The target is an HTH gntR-type domain-containing protein: MNIIISNSSQDPIYVQIRKQLSQLILNGGLKGGDQLPSIRSLAKELQISVITTKRAYEELEKEGYIETVAGKGTYVSRKNNELLKEQRLRLLESKVEELVNESKVLQLSLEDLQQMIACLYKGE

The starting binder is a nanobody, numbered sequentially along its chain: EVQLLESGGGLVQPGGSLRLSCAASGRTSSIRVWGWFRQAPGKGREFVATIGWLLGRTYYGDSVKGRFTISRDNSKNTAYLQMNSLRAEDTAVYYCAAGNSYTVVPGYEEDYAYWGQGTQVTVSS

In silico complex, binder last:
Amino acid sequence: MNIIISNSSQDPIYVQIRKQLSQLILNGGLKGGDQLPSIRSLAKELQISVITTKRAYEELEKEGYIETVAGKGTYVSRKNNELLKEQRLRLLESKVEELVNESKVLQLSLEDLQQMIACLYKGE
Amino acid sequence: EVQLLESGGGLVQPGGSLRLSCAASGRTSSIRVWGWFRQAPGKGREFVATIGWLLGRTYYGDSVKGRFTISRDNSKNTAYLQMNSLRAEDTAVYYCAAGNSYTVVPGYEEDYAYWGQGTQVTVSS
């Protein structure tokens, strides 16, 4: 699990952790039932405070991305499929916008984009 | 910079309906997600609903699911919250929020870049 903390980011450290973990869950890099490092283990690995790491985990748990099982640890949730599906679709929207912006920079036409998508979607 | 202006708050009887509006001005082309939050007296701010700008997909807090409907009109840069079957527990200041990223997590206040000043909704007999 590769979490990268940037001191030049506008985001607080706990937000950086939360965003990177939720992205891994959404894109399948972490699957439902996967065990996460303990709060203390992750804080040590990233060389940050336990309080910062705990806040990130608490927010992820509040929104249903992870769950804590007493005596066993913290896991990626197998529940809340509605939230996860919605967040994956929103990630897809972000990727489409990036594609459109780059296509405009490269002066590709809408028709070119449509053809590329049609070919890939149909399995060709 | 985006400025958000809520309207439509007020006093309503239990079981009644109310429609909130949130009009955006400024650099509205940066908006990718709308959200509604609320804060009852003495409580923390609670997530109510979110809607995406592009596909209009919605997500609701458990306490309002089935009673509230979020919508938006991209041509007017406006989001709406239709509140039906109102209860005393819905009494709160309602805040409009907007995010400049599609991947805003619904309940994470810090993910929303822009906030309105709030409008009071009071449900009492």
């Amino acid at each position: 699990m590769n979490i990268i903390i940037s001191n030049s980011s506008q985001d607080p450290i706990y937000v950086q952790i939360r965003k990177q973990l939720s992205q891994l869950i959404l894109n399948g890099g972490l699957k439902g039932g996967d065990q996460l490092p303990s709060i203390r283990s992750l804080a040590k690995e990233l060389q940050i405070s336990v309080i910062t790491t705990k806040r990130a985990y608490e927010e992820l748990e509040k929104e249903g991305y992870i769950e804590t099982v007493a005596g066993k640890g913290t896991y990626v949730s197998r529940k809340n499929n509605e939230l996860l599906k919605e967040q994956r679709l929103r990630l897809l929207e972000s990727k489409v916008e990036e594609l459109v912006n780059e296509s405009k920079v490269l002066q590709l036409s809408l028709e070119d984009l449509q053809q590329m998508i049609a070919c890939l979607y149909k399995g060709e | 910079e985006v400025q958000l202006l809520e309207s439509g708050g007020g006093l309503v009887q239990p079981g009644g309906s109310l429609r909130l509006s949130c009009a955006a001005s400024g650099r509205t082309s940066s908006i990718r997600v709308w959200g509604w939050f609320r804060q009852a007296p003495g409580k923390g701010r609670e997530f109510v609903a979110t809607i995406g700008w592009l596909l209009g997909r919605t997500y609701y807090g458990d306490s309002v699911k089935g009673r509230f409907t979020i919508s938006r009109d991209n041509s007017k840069n406006t989001a709406y919250l239709q509140m039906n079957s109102l209860r005393a527990e819905d009494t709160a200041v309602y805040y409009c929020a907007a995010g400049n990223s599609y991947t805003v997590v619904p309940g994470y206040e810090e993910d929303y870049a822009y906030w309105g000043q709030g409008t009071q909704v009071t449900v009492s007999s």

All structures and outcomes here are computed, not measured, and real binding may differ.

Is T50S/P106R predicted to enhance binding, given that the binder's CDR2 Thr50 hydrogen-bonds to target Arg90 and its CDR3 Pro106 rests on target Leu83? No, binding looks unaltered, and the starting design stays. Ser50 keeps the hydrogen bond. Arg106 forms a salt bridge with target Glu86, but binder Arg57 loses its own, so the charges may simply trade places.

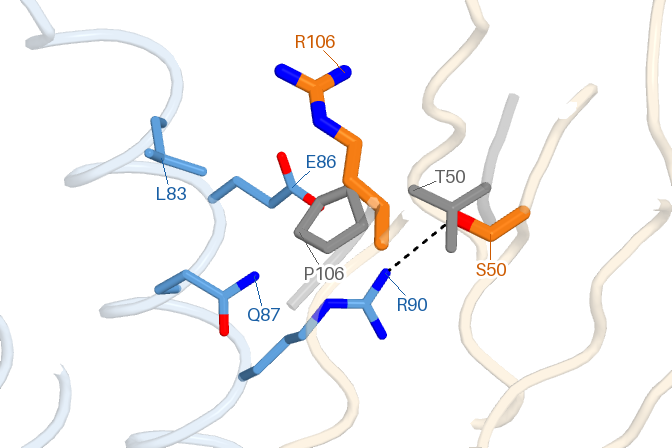
P106R and T50S beside target Leu83, Glu86, Gln87 and Arg90, with old side chains gray, new ones orange and target residues blue. The close-ups each come from a single predicted structure, whose polar contacts are dashed; the discussion ignores those that don't recur across predictions.

Does T50I/P106F, replacing the same Arg90 and Leu83 contacts, leave predicted binding better or worse? Better, and both substitutions carry forward. Ile50 only grazes Arg90, but Phe106 spreads across target Leu83, Glu86, Gln87 and Arg90. The broad ring probably suits this helix face, although neither substitution is tested alone.

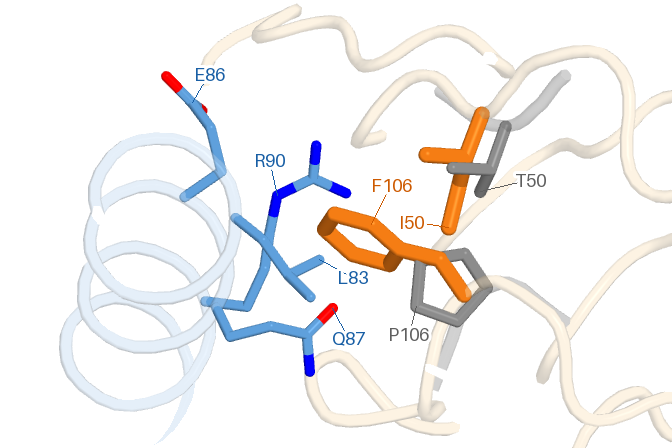
P106F and T50I beside target Leu83, Glu86, Gln87 and Arg90.

Besides Phe106 on that helix, the binder has Tyr59 against target Glu82, Leu83 and Glu86, and the Gly107 backbone hydrogen-bonded to target Glu63. Does Y59R/F106M/G107E cost any predicted binding? Yes, a great deal, and the mutant cannot be placed reliably. Removing both rings and adding an acid near Glu63 are plausible causes.

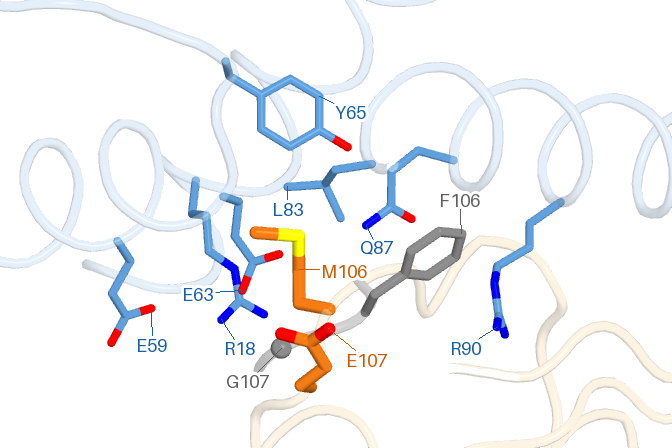
F106M and G107E with target Arg18, Glu63, Leu83 and Arg90.

Is T103E/F106D/Y108R expected to enhance binding, when it replaces Phe106 along with Thr103, on target Leu91, and Tyr108, on target Arg18, Glu59 and Glu63? No, it reduces it. Glu103 hydrogen-bonds to target Ser94, Asp106 pairs with Arg90, and Arg108 pairs with Glu63 but nears the like-charged Arg18. These polar gains apparently fail to repay the lost aromatic packing.

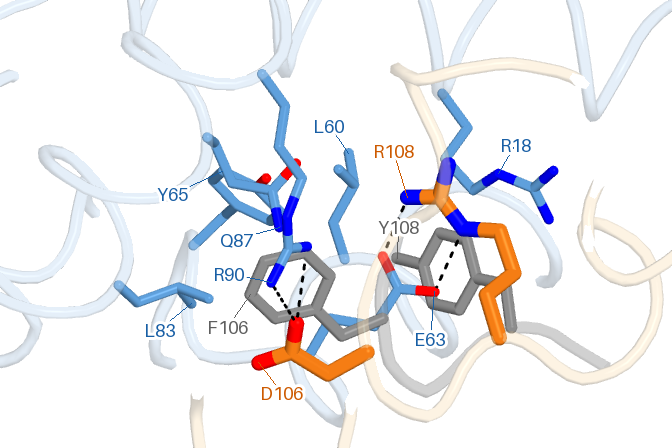
Y108R and F106D with target Arg18, Glu63, Leu83 and Arg90.

Binder Ile50 grazes target Arg90, Val105 lies on target Glu63 and Tyr65, and Tyr108 also hydrogen-bonds to the target backbone at Glu59 and Leu60. Is I50T/V105S/Y108K predicted to bind better or worse? Better, and it becomes the best design so far. Ser105 hydrogen-bonds to target Arg18, while Lys108 forms salt bridges with Glu59 and Glu63, a likely good match for this charged patch. Thr50 returns without its hydrogen bond.

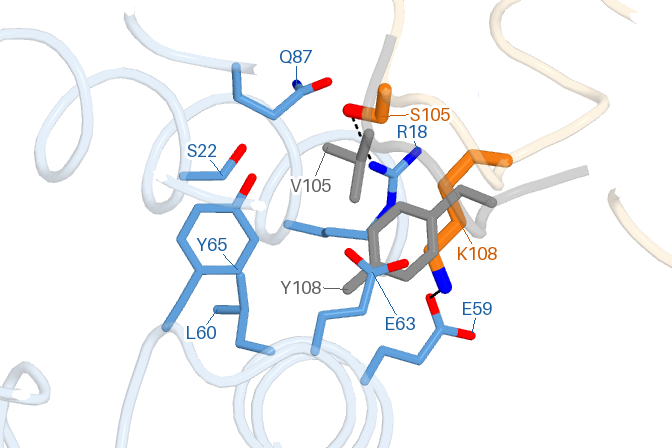
Y108K and V105S with target Arg18, Glu59, Glu63 and Tyr65.

Does Y59D/S105T/K108D cost predicted binding by altering those new CDR3 contacts and Tyr59, which covers target Glu82 and Leu83? Yes, heavily, and no dependable pose emerges. Both aspartates would face target glutamates, so repulsion is a likely reason.

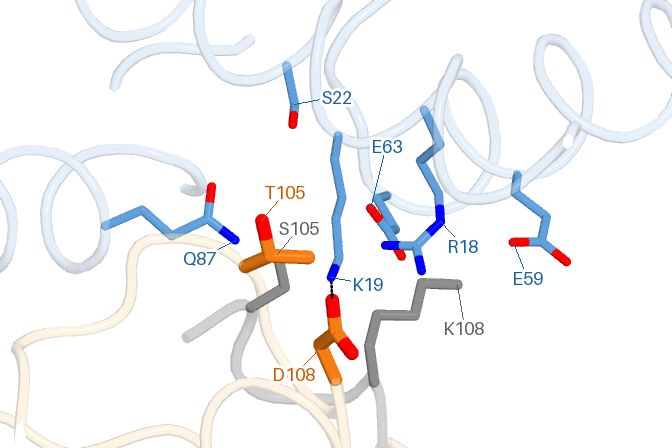
K108D and S105T with target Arg18, Glu59 and Glu63.

Binder Lys108 pairs with target Glu59 and Glu63, while Glu110 pairs with target Arg18 but sits near Glu59. Is K108R/E110R predicted to enhance binding? No, it reduces it sharply. Neither arginine holds a contact, and binder Ser105 and Asp111 let go of Arg18. Reversing the charge at 110 may drive the loop away.

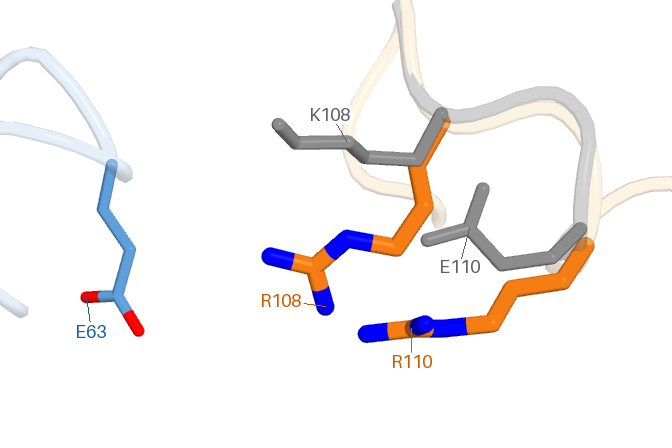
K108R and E110R with target Glu63, the old binder laid onto the new pose.

Is predicted binding better or worse with T50S/I51L/T103R, where Thr50 and Ile51 only brush target Arg90 and Thr103 sits on target Leu91? Far worse, with no trustworthy placement. Ser50 was tolerated earlier, so suspicion falls on Leu51 or on a long cation at 103, close to Arg90.

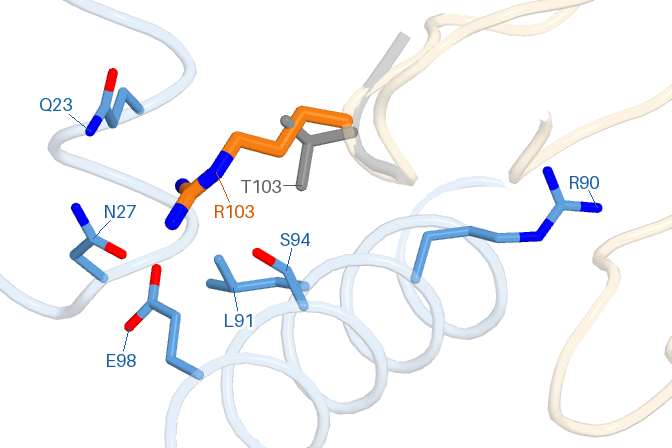
T103R with target Arg90, Leu91 and Ser94.

Does L55G/F106D/K108R cost predicted binding, given that Leu55 leans on target Glu93, Phe106 covers the helix around target Gln87, and Lys108 pairs with the acidic patch? Yes, a large amount, and the pose becomes uncertain. Stripping nonpolar surface from both CDR2 and CDR3 probably loosens the hold on that helix.

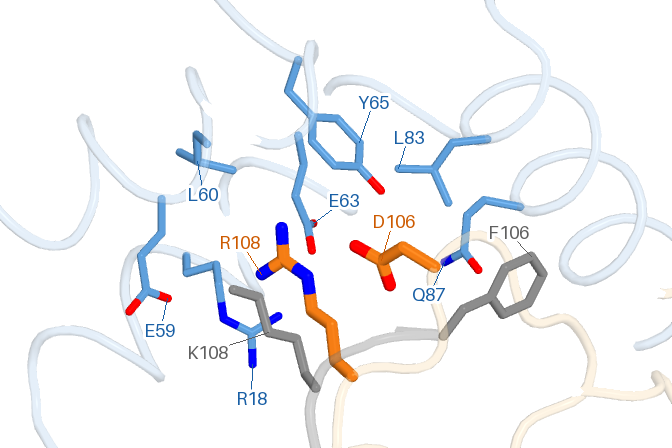
F106D and K108R with target Glu59, Glu63, Leu83 and Gln87, the mutant laid onto the earlier design's pose.

Binder Gly52 skims target Arg90, and Arg57 pairs with target Glu86, lies along Leu89 and makes a backbone hydrogen bond with Arg90. Is G52F/R57F/K108R, which also replaces the lysine facing target Glu59 and Glu63, expected to enhance binding? No, it greatly reduces it, leaving no credible pose. Phe57 cannot form the salt bridge, and a ring may not fit in place of glycine.

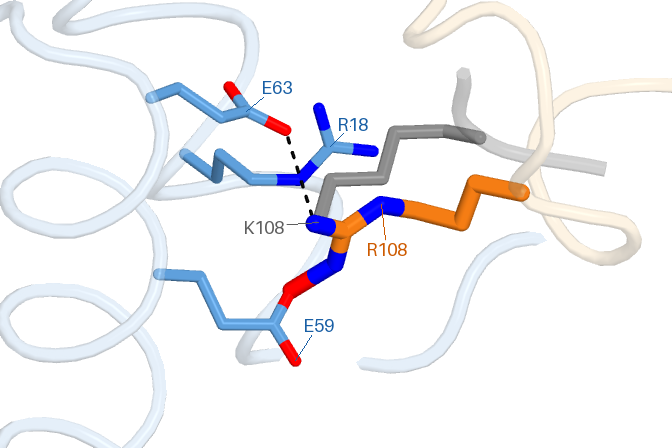
K108R with target Arg18, Glu59 and Glu63.

Does R32A/I51T/Y59D leave predicted binding better or worse, when CDR1 Arg32 pairs with target Glu97, Ile51 brushes target Arg90, and Tyr59 covers target Glu82 and Leu83? Much worse, and the mutant finds no reliable position. It plausibly suffers from losing a salt bridge while placing an acid beside Glu82.

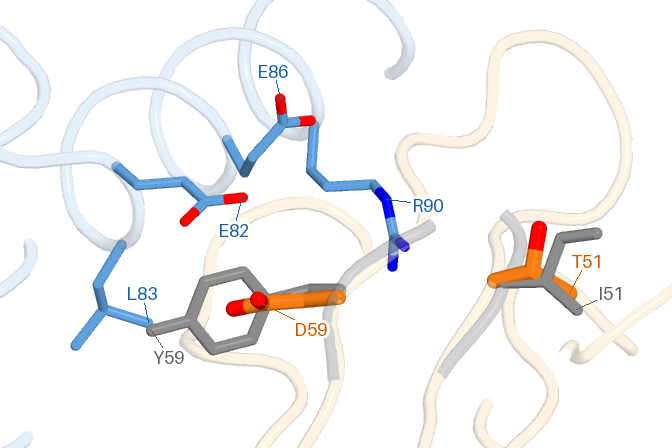
Y59D and I51T with target Glu82, Leu83, Glu86 and Arg90, the mutant laid onto the earlier design's pose.

Binder Ser29 makes no lasting target contact, and Thr103 touches target Leu91. Does S29D/T103E cost any predicted binding? Yes, binding is lost. Asp29 stays clear, while Glu103 touches Leu91 and target Ser94. The contacts show no obvious loss, though a charge may sit poorly against leucine.

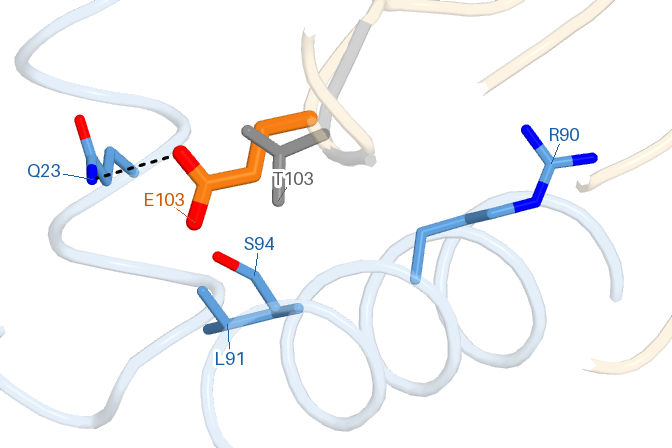
T103E with target Arg90, Leu91 and Ser94.

Is N100E/T103E predicted to enhance binding, combining that change at the Leu91 contact with one at Asn100, which stays off the target? No, it reduces it greatly. Glu103 still meets Leu91 and Glu100 touches nothing steadily, but binder Arg57 loses its bond to target Arg90 and Asp111 its salt bridge to target Arg18. The loops may have shifted.

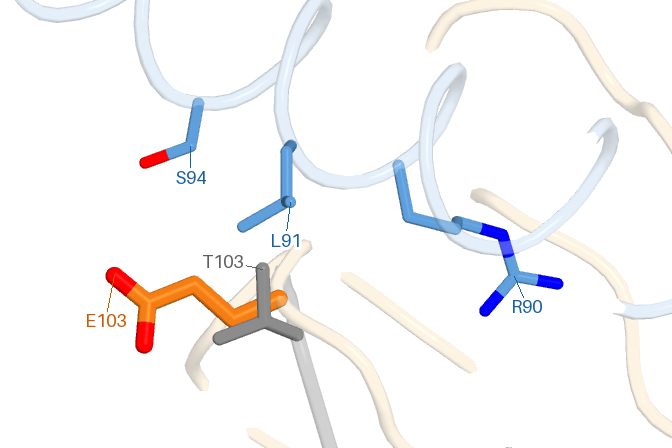
T103E with target Arg90, Leu91 and Ser94.

Is W34R/T103E expected to bind better or worse, given that CDR1 Trp34 has no regular target contact and Thr103 rests on target Leu91? Far worse. Glu103 leaves Leu91 and just reaches target Gln23, while Arg34 stays off the target. The tryptophan may have supported the binder's own loops.

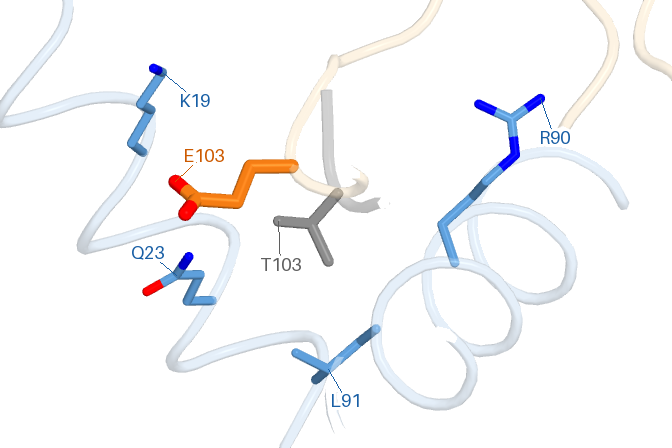
T103E with target Gln23, Arg90 and Leu91.

Binder Ser29, Asn100 and Glu109 all lack persistent target contacts. Does S29D/N100E/E109P cost any predicted binding? No, it gains binding and becomes the best design so far. The new residues also stay off the target, but Phe106 gains a backbone hydrogen bond to target Gln87. Proline might steady CDR3, though the contacts do not settle the cause. Asp29 and Glu100 are tolerated here, which points to Glu103 in their earlier losses.

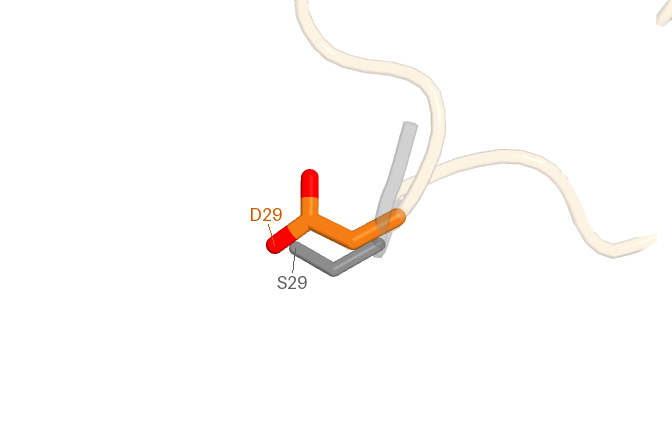
S29D, with no target residue close enough to be drawn.

Is I51Q/D111V predicted to enhance binding, where Ile51 brushes target Arg90 and Asp111 pairs with target Arg18? No, it reduces it sharply. Gln51 still grazes Arg90, but Val111 makes no stable contact, and binder Ser105 and Thr103 lose theirs. The salt bridge may help hold CDR3 in place.

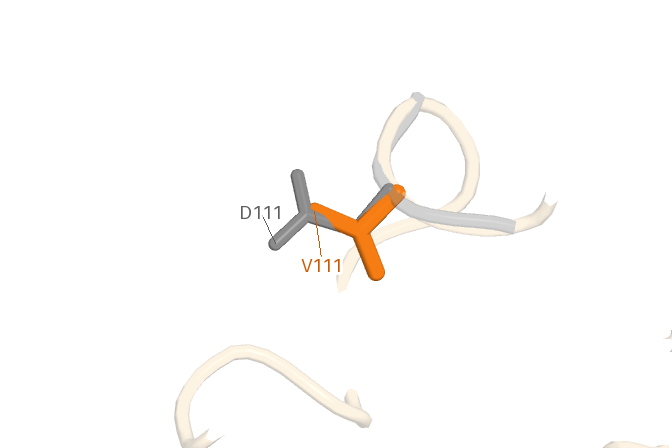
D111V, with the old binder laid onto the new pose and no target residue close enough to be drawn.

Binder Arg57 and Asp111 pair with target Glu86 and Arg18 respectively, and Gly107 skims target Glu63. Does R57V/G107R/D111Q leave predicted binding better or worse? Far worse, with no convincing pose. Neither salt bridge can survive, and arginine may crowd the loop at 107.

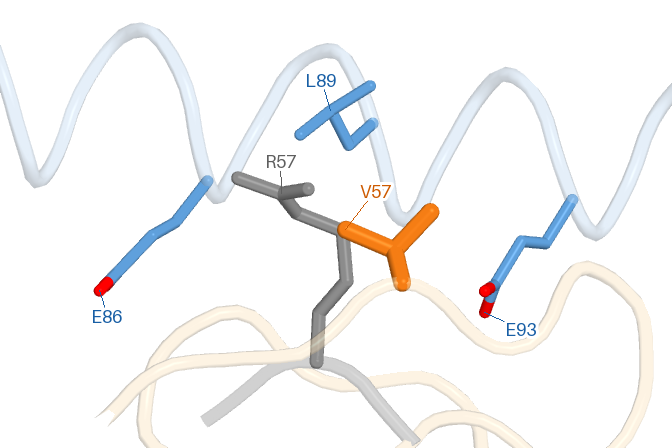
R57V with target Glu86, Leu89 and Glu93.

Does R32H/K108D/D111G cost predicted binding, when these binder residues pair with target Glu97, Glu59 and Arg18 respectively? Yes, severely, and the placement is unreliable. Each substitution weakens, reverses or removes a complementary charge, which probably explains the loss.

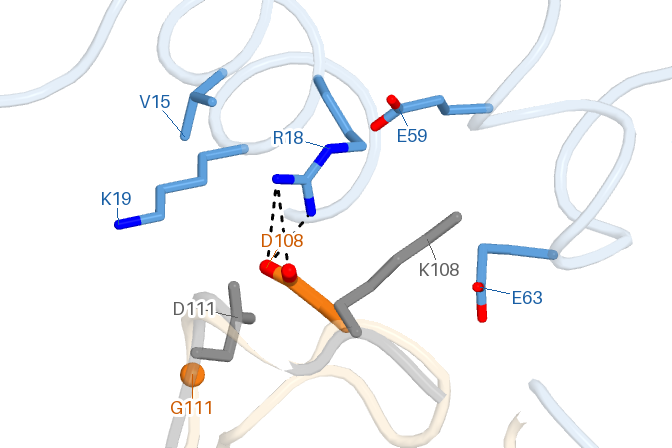
K108D and D111G with target Arg18, Glu59 and Glu63.

The best design overall carries S29D/N100E/V105S/P106F/Y108K/E109P and is predicted to bind far better than the start, with a confidently modelled interface: EVQLLESGGGLVQPGGSLRLSCAASGRTDSIRVWGWFRQAPGKGREFVATIGWLLGRTYYGDSVKGRFTISRDNSKNTAYLQMNSLRAEDTAVYYCAAGESYTVSFGKPEDYAYWGQGTQVTVSS

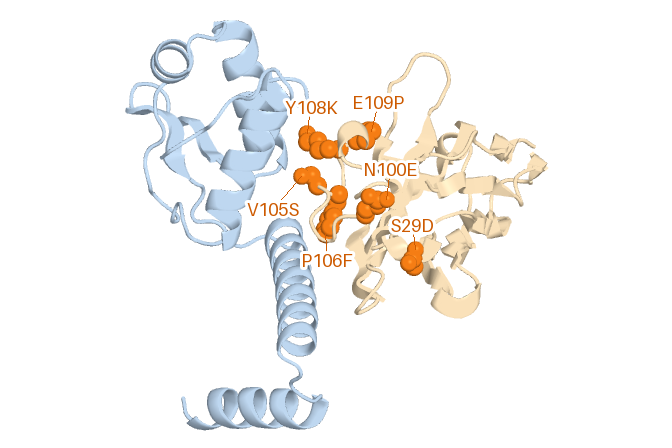
The final complex, with the target pale blue, the binder pale orange and the side chains that differ from the start as orange spheres.

The predictions favor a binder that grips two helical regions of this target. Along target Glu82 to Glu97, they favor aromatic rings at binder positions 59, 102 and 106, leucines at 54 and 55 against Glu93, and a small, uncharged Thr103 on Leu91. Binder Lys65, Arg57 and Arg32 meet target Glu82, Glu86 and Glu97 with opposite charges.

On the other region, they favor binder Lys108 toward target Glu59 and Glu63, with Ser105, Glu110 and Asp111 around target Arg18. They disfavor acids at binder positions 59, 103, 106 and 108, arginine at 108, and removal of the established salt bridges. Since every mutant combines substitutions, these preferences are inferences about individual positions.